Engineer: The target is a DUF6950 domain-containing protein: MHIADFVAAEAQKPFRWGETDCASTADRWIKDKTGLSPLVRAGLIYRDEYDATAILIERGGFPVIVNRAMKLVGFEKTEAPQIGDVGLILRSGRMCLAIRTETLWFSRDESGLVGAPLDAVWKAWRIQCQ

The starting binder is an antibody Fv: VH: QVQLQESGPGLVKPSETLSLTCTVSGFSVSNYDWHWVRQAPGKGLEWLGVINDFGYTFYNTPFTSRLTISVDTSKNQFSLKLSSVTAADTAVYYCAREDELTLEHWGQGTLVTVSS VL: EIVLTQSPDFQSVTPKEKVTITCRASQSVGSFLHWYQQKPDQSPKLLIKHANKLESGIPSRFSGSGSGTDFTLTINSLEAEDAATYYCQQSQSFPWTFGQGTKLEIK

In silico complex, binder last:
């Protein structure tokens, strides 16, 4: 699926913890591109904000669990993200997962669909078939 | 055994650039996020910024125009440059390694005095 | 920016007494609040991570509690070696911030 088609499909969805939050949205894109769900494999499976928070605290925080998940499935770090790559981005000093598009980082939070400038990247991984 | 050691000039003239290096032993600098923290004499701890294992940085608001943090993987070091210093920049400077969103390992600290 | 305010700024305490230090955040930090001890002429040392997790090698007389905006460091049965300055620090969001510190003296 091309990134533009994925974004259009995601735009039809409301925010839901465990289904259409920033982590679930990024994991769904990765599964579409590679057949892998690194965040699910790392145990980031939850149904509401309370469960998500408990998992994050247990595992040492969001960037820690994401980094371990990407390493577990063998995705390489990149300092030069390309269209379709996944990254942790900063919005108001806080992190979320996002998908690199041509002009912005595409993500979703409790306020809905969000875009962040390309320089908001904190960490990025090359998303490609293994 | 993890060891962090700050090094650099202990005296810097006003308006010049303060430059410090943290040498890392026991771990690769490429595998962790690295922070700088300072403490003016008799004062509290002040977080300056971070460089992560991907090379991205974040600087505390007062320092965004003056601070540069960088990594030299070949020397297993990371560094701090603070431009246009004044006496207010006199402090003990610490390098630290992040683990699980905390600062678990710290260097010994090095005093830098800004004076003519 | 999240401001952390500690209380008290200074406390003189008799050995073997219980000490409570508080940290209040200007906005929620969830559980991403940590406690450090700094003895004179030494680097800070991590005591408590993620509000209530005791760091390895730290004596069990230290404990932490709280979530959101209100946090407490407790030291049961103080020892002379606990004379130090204690800092809280949040890592919920950048910039990371420290509290102003609480100096404990043992007397």
């Amino acid at each position: 699926m091309h990134i533009a088609d994925f974004v259009a499909a995601e735009a039809q969805k409301p925010f839901r913890w465990g289904e259409t939050d920033c982590a679930s949205t990024a994991d769904r894109w990765i599964k579409d591109k590679t057949g892998l769900s690194p965040l699910v494999r790392a145990g980031l499976i939850y149904r509401d904000e309370y469960d998500a928070t408990a998992i994050l605290i247990e595992r040492g925080g969001f960037p820690v669990i994401v980094n371990r998940a990407m390493k577990l499935v063998g995705f390489e770090k990149t300092e030069a993200p390309q269209i379709g790559d996944v990254g942790l981005i900063l919005r108001s000093g806080r992190m979320c997962l996002a998908i690199r598009t041509e002009t912005l980082w595409f993500s979703r939070d409790e306020s809905g669909l969000v875009g962040a400038p390309l320089d908001a990247v904190w960490k990025a991984w090359r998303i490609q078939c293994q | 055994q993890v060891q962090l050691q700050e090094s650099g000039p202990g005296l810097v003239k006003p308006s010049e650039t303060l430059s410090l290096t943290c040498t890392v032993s026991g771990f690769s600098v490429s595998n962790y996020d690295w922070h700088w923290v300072r403490q003016a004499p008799g004062k509290g701890l002040e977080w300056l910024g971070v460089i992560n294992d991907f090379g991205y940085t974040f600087y505390n608001t007062p320092f965004t125009s003056r601070l540069t943090i960088s990594v030299d993987t070949s020397k297993n070091q990371f560094s701090l440059k603070l431009s246009s210093v004044t006496a207010a920049d006199t402090a003990v400077y610490y390098c630290a390694r992040e683990d699980e969103l905390t600062l678990e390992h710290w260097g010994q600290g090095t005093l830098v005095t800004v004076s003519s | 920016e999240i401001v952390l305010t500690q209380s008290p700024d200074f406390q003189s305490v008799t050995p073997k007494e219980k000490v409570t230090i508080t940290c209040r955040a200007s906005q929620s930090v969830g559980s991403f609040l940590h406690w450090y001890q700094q003895k004179p002429d030494q680097s800070p040392k991590l005591l408590i991570k993620h509000a209530n997790k005791l760091e390895s090698g730290i004596p069990s007389r230290f404990s932490g509690s709280g979530s959101g905006t209100d946090f407490t460091l407790t030291i049961n049965s103080l020892e002379a070696e606990d004379a130090a300055t204690y800092y809280c620090q949040q890592s919920q969001s950048f910039p990371w911030t420290f509290g102003q510190g609480t100096k404990l003296e043992i007397k």

Where do they meet?

Analyst: The site spans the target's helical Ile57, Pro63 and Arg68, loop residues Gly61, Lys77 and Gly93, and strand residues Leu90, Arg94, Met95, Trp122 and Lys123. HC and LC mark the binder's heavy and light chains, each numbered sequentially rather than by an antibody scheme. All structures and binding effects here are computed predictions, not experimental findings.

Engineer: LC Phe32, in CDR-L1, rests against target Gly61. Judge the LC p.Phe32Tyr variant: does binding drop?

Analyst: Yes, predicted binding drops sharply, and no reliable pose emerges. A close fit against glycine may leave no room for the added hydroxyl.

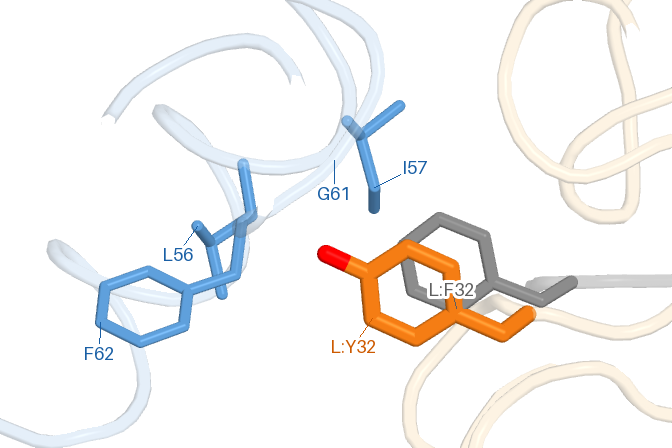
LC p.Phe32Tyr, with the old side chain gray, the new one orange, and target Leu56, Ile57, Gly61 and Phe62 blue. Only one of the repeated predictions is pictured each time, with dashes for its possible hydrogen bonds; only those that persist from model to model count as bonds in the text.

Engineer: LC Ser93, in CDR-L3, touches target Gly93 and Arg94. Could LC p.Ser93Arg weaken the interaction?

Analyst: Yes, it is predicted to weaken it greatly. The pose is uncertain, but a long cation beside target Arg94 could bring both crowding and repulsion.

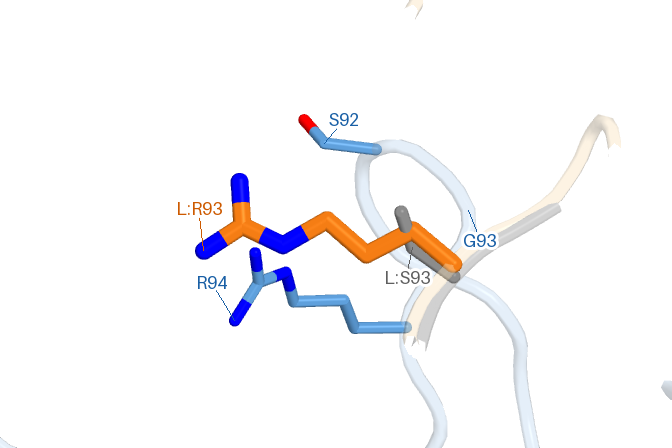
LC p.Ser93Arg overlaid on the baseline pose, beside target Ser92, Gly93 and Arg94.

Engineer: Take that same serine, next to target Arg94. Predict the consequence of LC p.Ser93Lys for target engagement.

Analyst: Much weaker engagement is expected, again without a dependable pose. Lysine and arginine share length and positive charge, so either property could be responsible.

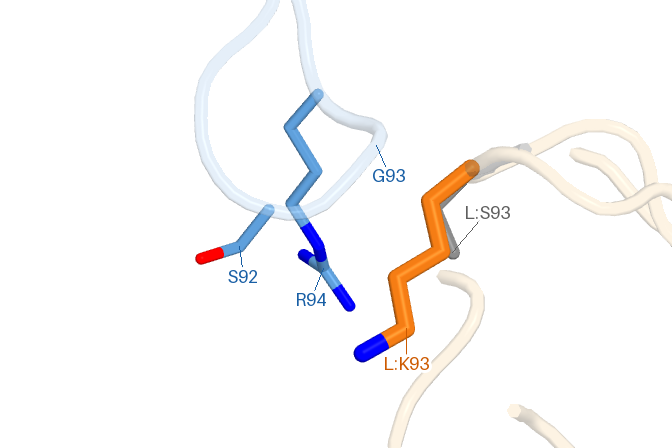
LC p.Ser93Lys overlaid on the baseline pose, beside target Ser92, Gly93 and Arg94.

Engineer: LC Phe94, in CDR-L3, nestles against target Leu90, Met95 and Trp122, and its backbone hydrogen-bonds to that of target Gly93. Should LC p.Phe94Leu be avoided?

Analyst: Yes, modelled binding falls steeply, and the binder cannot be placed with confidence. Leucine may be too small to cover this hydrophobic patch.

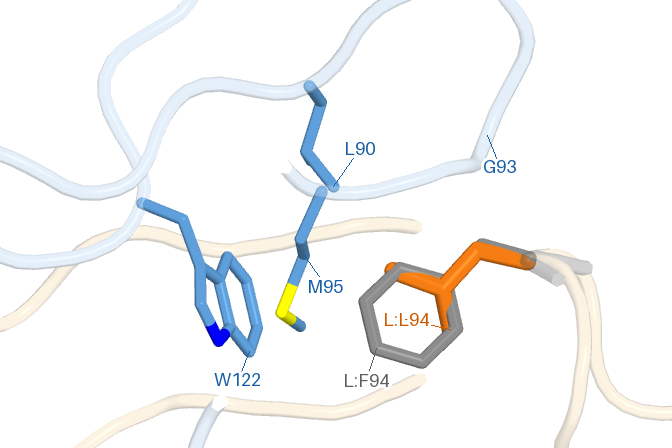
LC p.Phe94Leu overlaid on the baseline pose, with target Leu90, Gly93, Met95 and Trp122.

Engineer: HC Asp33, in CDR-H1, forms a salt bridge with target Lys123. Does the HC p.Asp33Leu variant retain less affinity than the baseline?

Analyst: Yes, it is predicted to retain far less. There is no trustworthy pose, but leucine presumably deprives the lysine of a charge partner. The starting design remains the baseline.

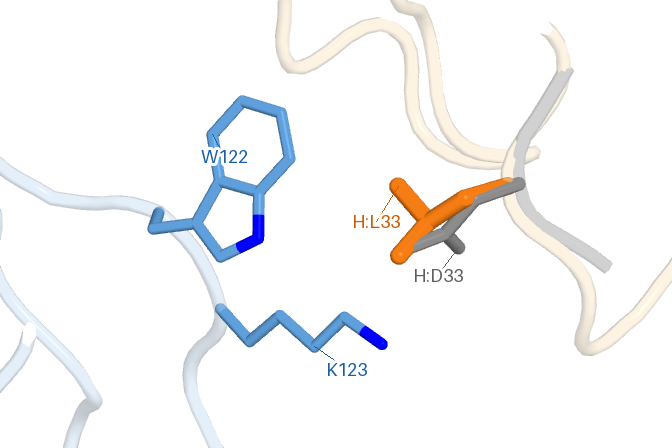
HC p.Asp33Leu overlaid on the baseline pose, near target Trp122 and Lys123.

Engineer: LC Gly30, in CDR-L1, has no consistent contact with the target. Judge the LC p.Gly30Leu variant: does binding drop?

Analyst: No, predicted binding climbs substantially, and this becomes the baseline. The leucine grazes target Thr53 and Leu56, while LC Phe32 gains contact with target Gly60. Hydrogen bonds from LC Ser28 to target Arg94 and LC Lys53 to target Ile57 disappear. A nonpolar side chain may suit the helix surface, though such light contact hardly explains so large a gain.

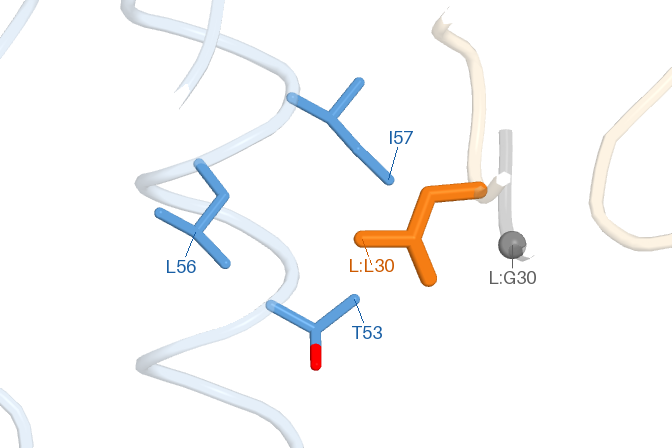
LC p.Gly30Leu beside target Thr53, Leu56 and Ile57.

Engineer: In this baseline, LC Phe94 lies against target Leu90, Gly93, Met95 and Trp122. Could LC p.Phe94Leu weaken the interaction here?

Analyst: Yes, the modelled interaction is far weaker. Leucine keeps the backbone hydrogen bond but packs only against target Leu90. LC Ser93 also loses target Arg94, and LC Phe32 trades target Gly60 for Ile57. The aromatic ring seems necessary to span the patch.

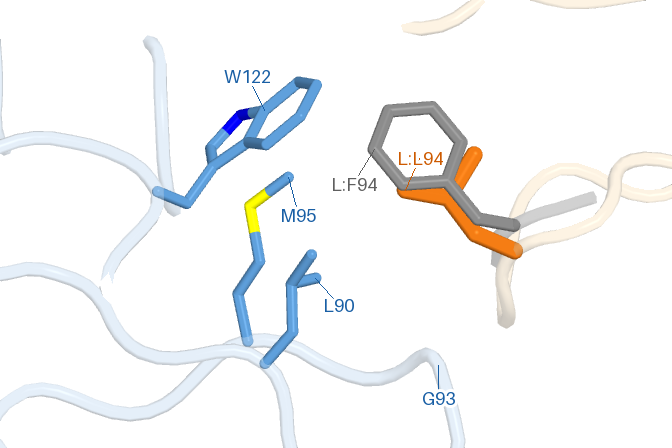
LC p.Phe94Leu among target Leu90, Gly93, Met95 and Trp122.

Engineer: HC Tyr56, in CDR-H2, contacts target Val121 and Trp122 and hydrogen-bonds to the Glu79 backbone. LC Ser31 touches target Ile57, and LC Gln92 brushes target Gly93 and Arg94. Predict the consequence of combining HC p.Tyr56His, LC p.Ser31Asn and LC p.Gln92Leu.

Analyst: Stronger engagement is predicted, so all three enter the baseline. HC His56 keeps only target Trp122, LC Asn31 still meets target Ile57, and LC Leu92 settles against target Arg94. HC Phe58 loses target Leu90, and LC Phe32 loses target Leu56. Leucine may suit the arginine's hydrocarbon stem, but no single mutation can take the credit.

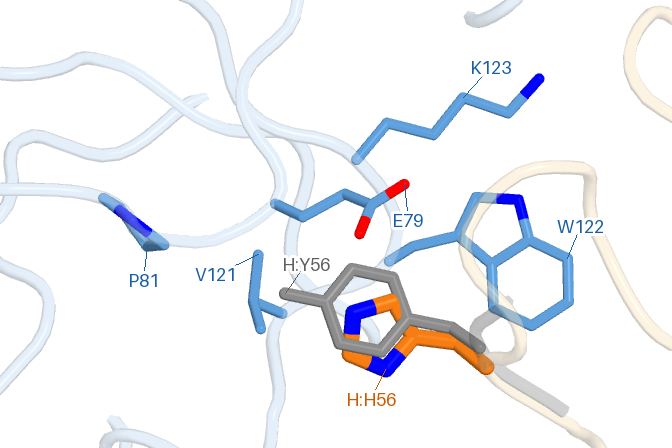
HC p.Tyr56His with target Glu79, Pro81, Val121, Trp122 and Lys123.

Engineer: HC Asp33 still pairs with target Lys123. Should HC p.Asp33Glu be avoided?

Analyst: Yes, computed binding drops heavily, although the salt bridge survives. HC Asn52 loses its packing against target Lys123, and LC Leu30 loses a contact with target Ile57. Taken with the leucine variant, this suggests that the position needs both aspartate's charge and its short reach.

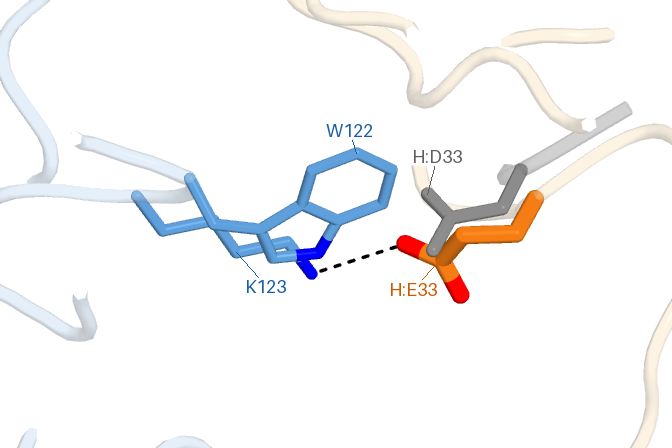
HC p.Asp33Glu near target Trp122 and Lys123.

Engineer: HC Leu101, in CDR-H3, leans on target Pro63 and Val64. Does the HC p.Leu101Ala variant retain less affinity than the baseline?

Analyst: Yes, its predicted affinity is much lower. Alanine makes no lasting target contact, probably because a methyl group cannot reach that nonpolar stretch of helix.

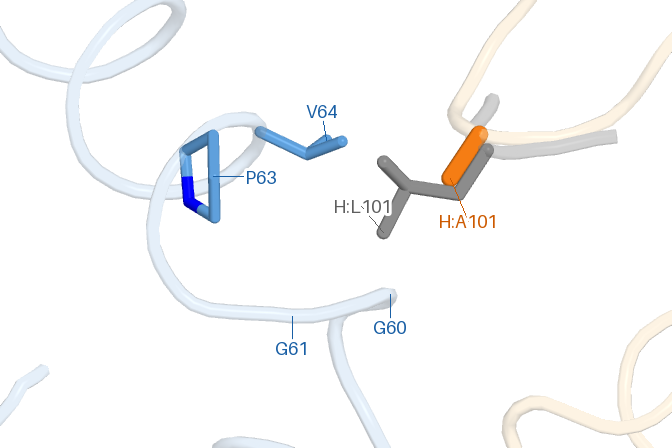
HC p.Leu101Ala with target Gly60, Gly61, Pro63 and Val64.

Engineer: HC Asn52, in CDR-H2, hydrogen-bonds to the backbone of target Trp122 and contacts that residue and Lys123. HC His56 also touches target Trp122, while LC Leu30 meets target Thr53 and Ile57. Judge the variant with HC p.Asn52Asp, HC p.His56Tyr and LC p.Leu30Gly: does binding drop?

Analyst: No, predicted binding holds roughly steady, and the baseline stays. The pose changes, however. HC Asp52 skims target Val64 and Asn67, HC Tyr56 lies against target Pro63, Val64 and Trp122, and LC Gly30 has no stable contact. The new arrangement may offset what is lost, so this says little about each mutation in the baseline pose.

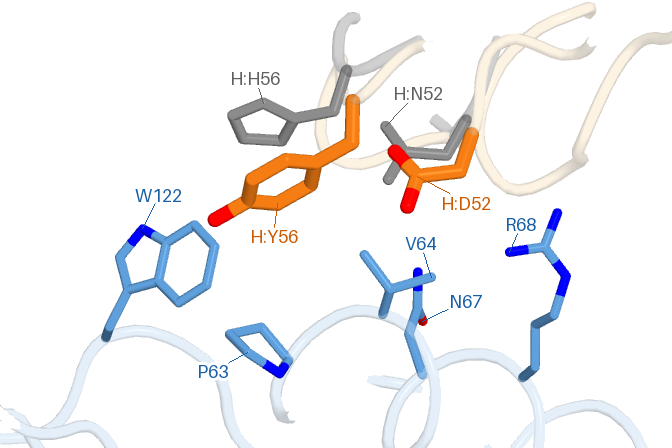
HC p.His56Tyr and HC p.Asn52Asp, with the baseline binder overlaid on the new pose, near target Pro63, Val64, Asn67, Arg68 and Trp122.

Engineer: HC Phe54, in CDR-H2, sits along target Lys77, Thr78 and Glu79. Could HC p.Phe54Lys weaken the interaction?

Analyst: Yes, severe weakening is predicted, with no convincing pose. The added positive charge may be unwelcome near target Lys77 and Lys123, despite the neighbouring glutamate.

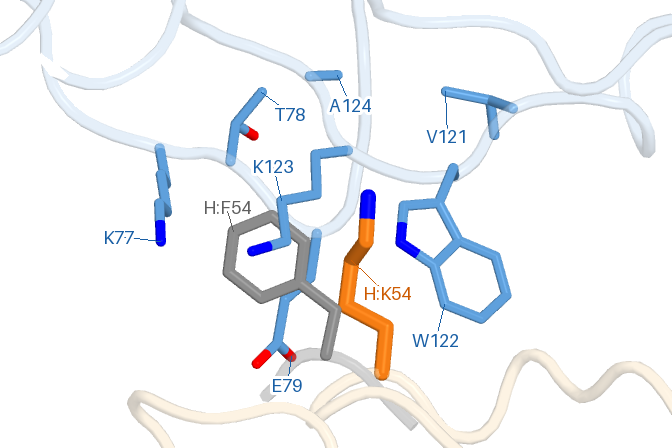
HC p.Phe54Lys with target Lys77, Thr78, Glu79, Trp122 and Lys123.

Engineer: Take the same phenylalanine, on target Lys77 through Glu79. Predict the consequence of HC p.Phe54Leu for engagement.

Analyst: Stronger engagement is expected, and the mutation joins the baseline. Leucine keeps those loop contacts and adds target Lys123. A smaller, uncharged side chain may fit better along the lysines' hydrocarbon stems.

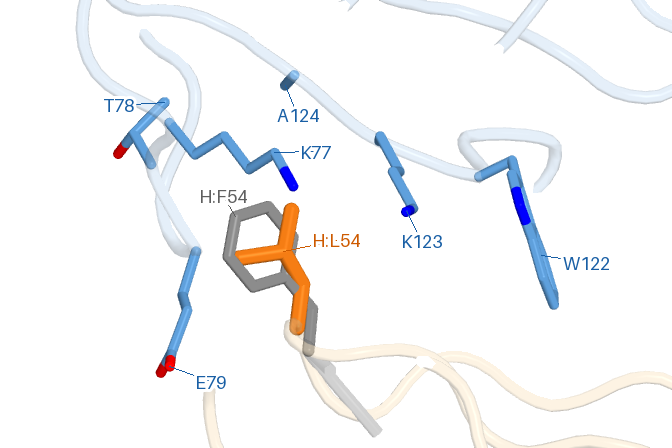
HC p.Phe54Leu with target Lys77, Thr78, Glu79, Trp122 and Lys123.

Engineer: LC Asn31 touches target Ile57, LC Leu92 meets target Arg94, and LC Phe94 covers target Leu90, Gly93, Met95 and Trp122. Should the combination of LC p.Asn31Phe, LC p.Leu92Tyr and LC p.Phe94Met be avoided?

Analyst: Yes, predicted binding falls far below the baseline. LC Phe31 keeps target Ile57, and LC Tyr92 adds a hydrogen bond to the contact with target Arg94. LC Met94 holds target Gly93 and Trp122 but loses Leu90 and Met95. Elsewhere, HC Phe58 gains target Trp122, while HC Leu54, LC Leu30 and LC Ser93 lose target Thr78, Thr53 and Arg94, respectively. Removing the LC Phe94 ring is a plausible cause, given the leucine variants, but it is not isolated here.

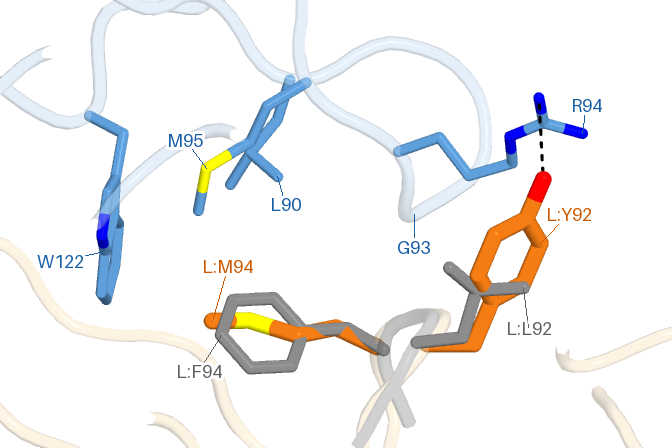
LC p.Phe94Met and LC p.Leu92Tyr with target Leu90, Gly93, Arg94, Met95 and Trp122.

Engineer: Which design comes out best overall?

Analyst: The one carrying HC p.Phe54Leu, HC p.Tyr56His, LC p.Gly30Leu, LC p.Ser31Asn and LC p.Gln92Leu. It is predicted to bind far better than the start, with a confidently modelled interface. Its sequence is: VH: QVQLQESGPGLVKPSETLSLTCTVSGFSVSNYDWHWVRQAPGKGLEWLGVINDLGHTFYNTPFTSRLTISVDTSKNQFSLKLSSVTAADTAVYYCAREDELTLEHWGQGTLVTVSS VL: EIVLTQSPDFQSVTPKEKVTITCRASQSVLNFLHWYQQKPDQSPKLLIKHANKLESGIPSRFSGSGSGTDFTLTINSLEAEDAATYYCQQSLSFPWTFGQGTKLEIK

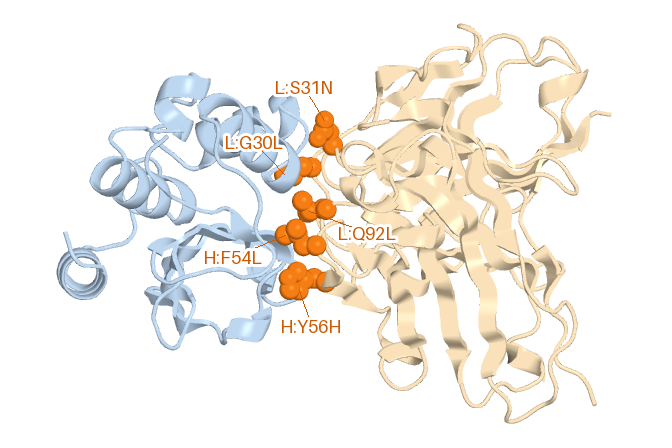
The final complex, with the target pale blue, the binder pale orange, and side chains that differ from the start as orange spheres.

Engineer: What does this target want from a binder?

Analyst: The predictions favor nonpolar side chains sized to each patch: phenylalanine at LC 94 across target Leu90, Met95 and Trp122, and leucines at HC 101 against target Pro63 and Val64, at LC 30 by target Thr53 and Ile57, and at HC 54 along the target's Lys77 loop. They also favor a short acid at HC 33 for target Lys123, a small serine at LC 93 and phenylalanine at LC 32. HC His56, LC Asn31 and LC Leu92 are supported only as a set. HC Asp53 and HC Glu100 supply further modelled salt bridges, though no variant tests them.

The predictions disfavor long cations at LC 93, lysine at HC 54, a hydroxyl on the LC Phe32 ring, lengthening or neutralizing HC Asp33, trimming HC Leu101, and giving up the ring of LC Phe94.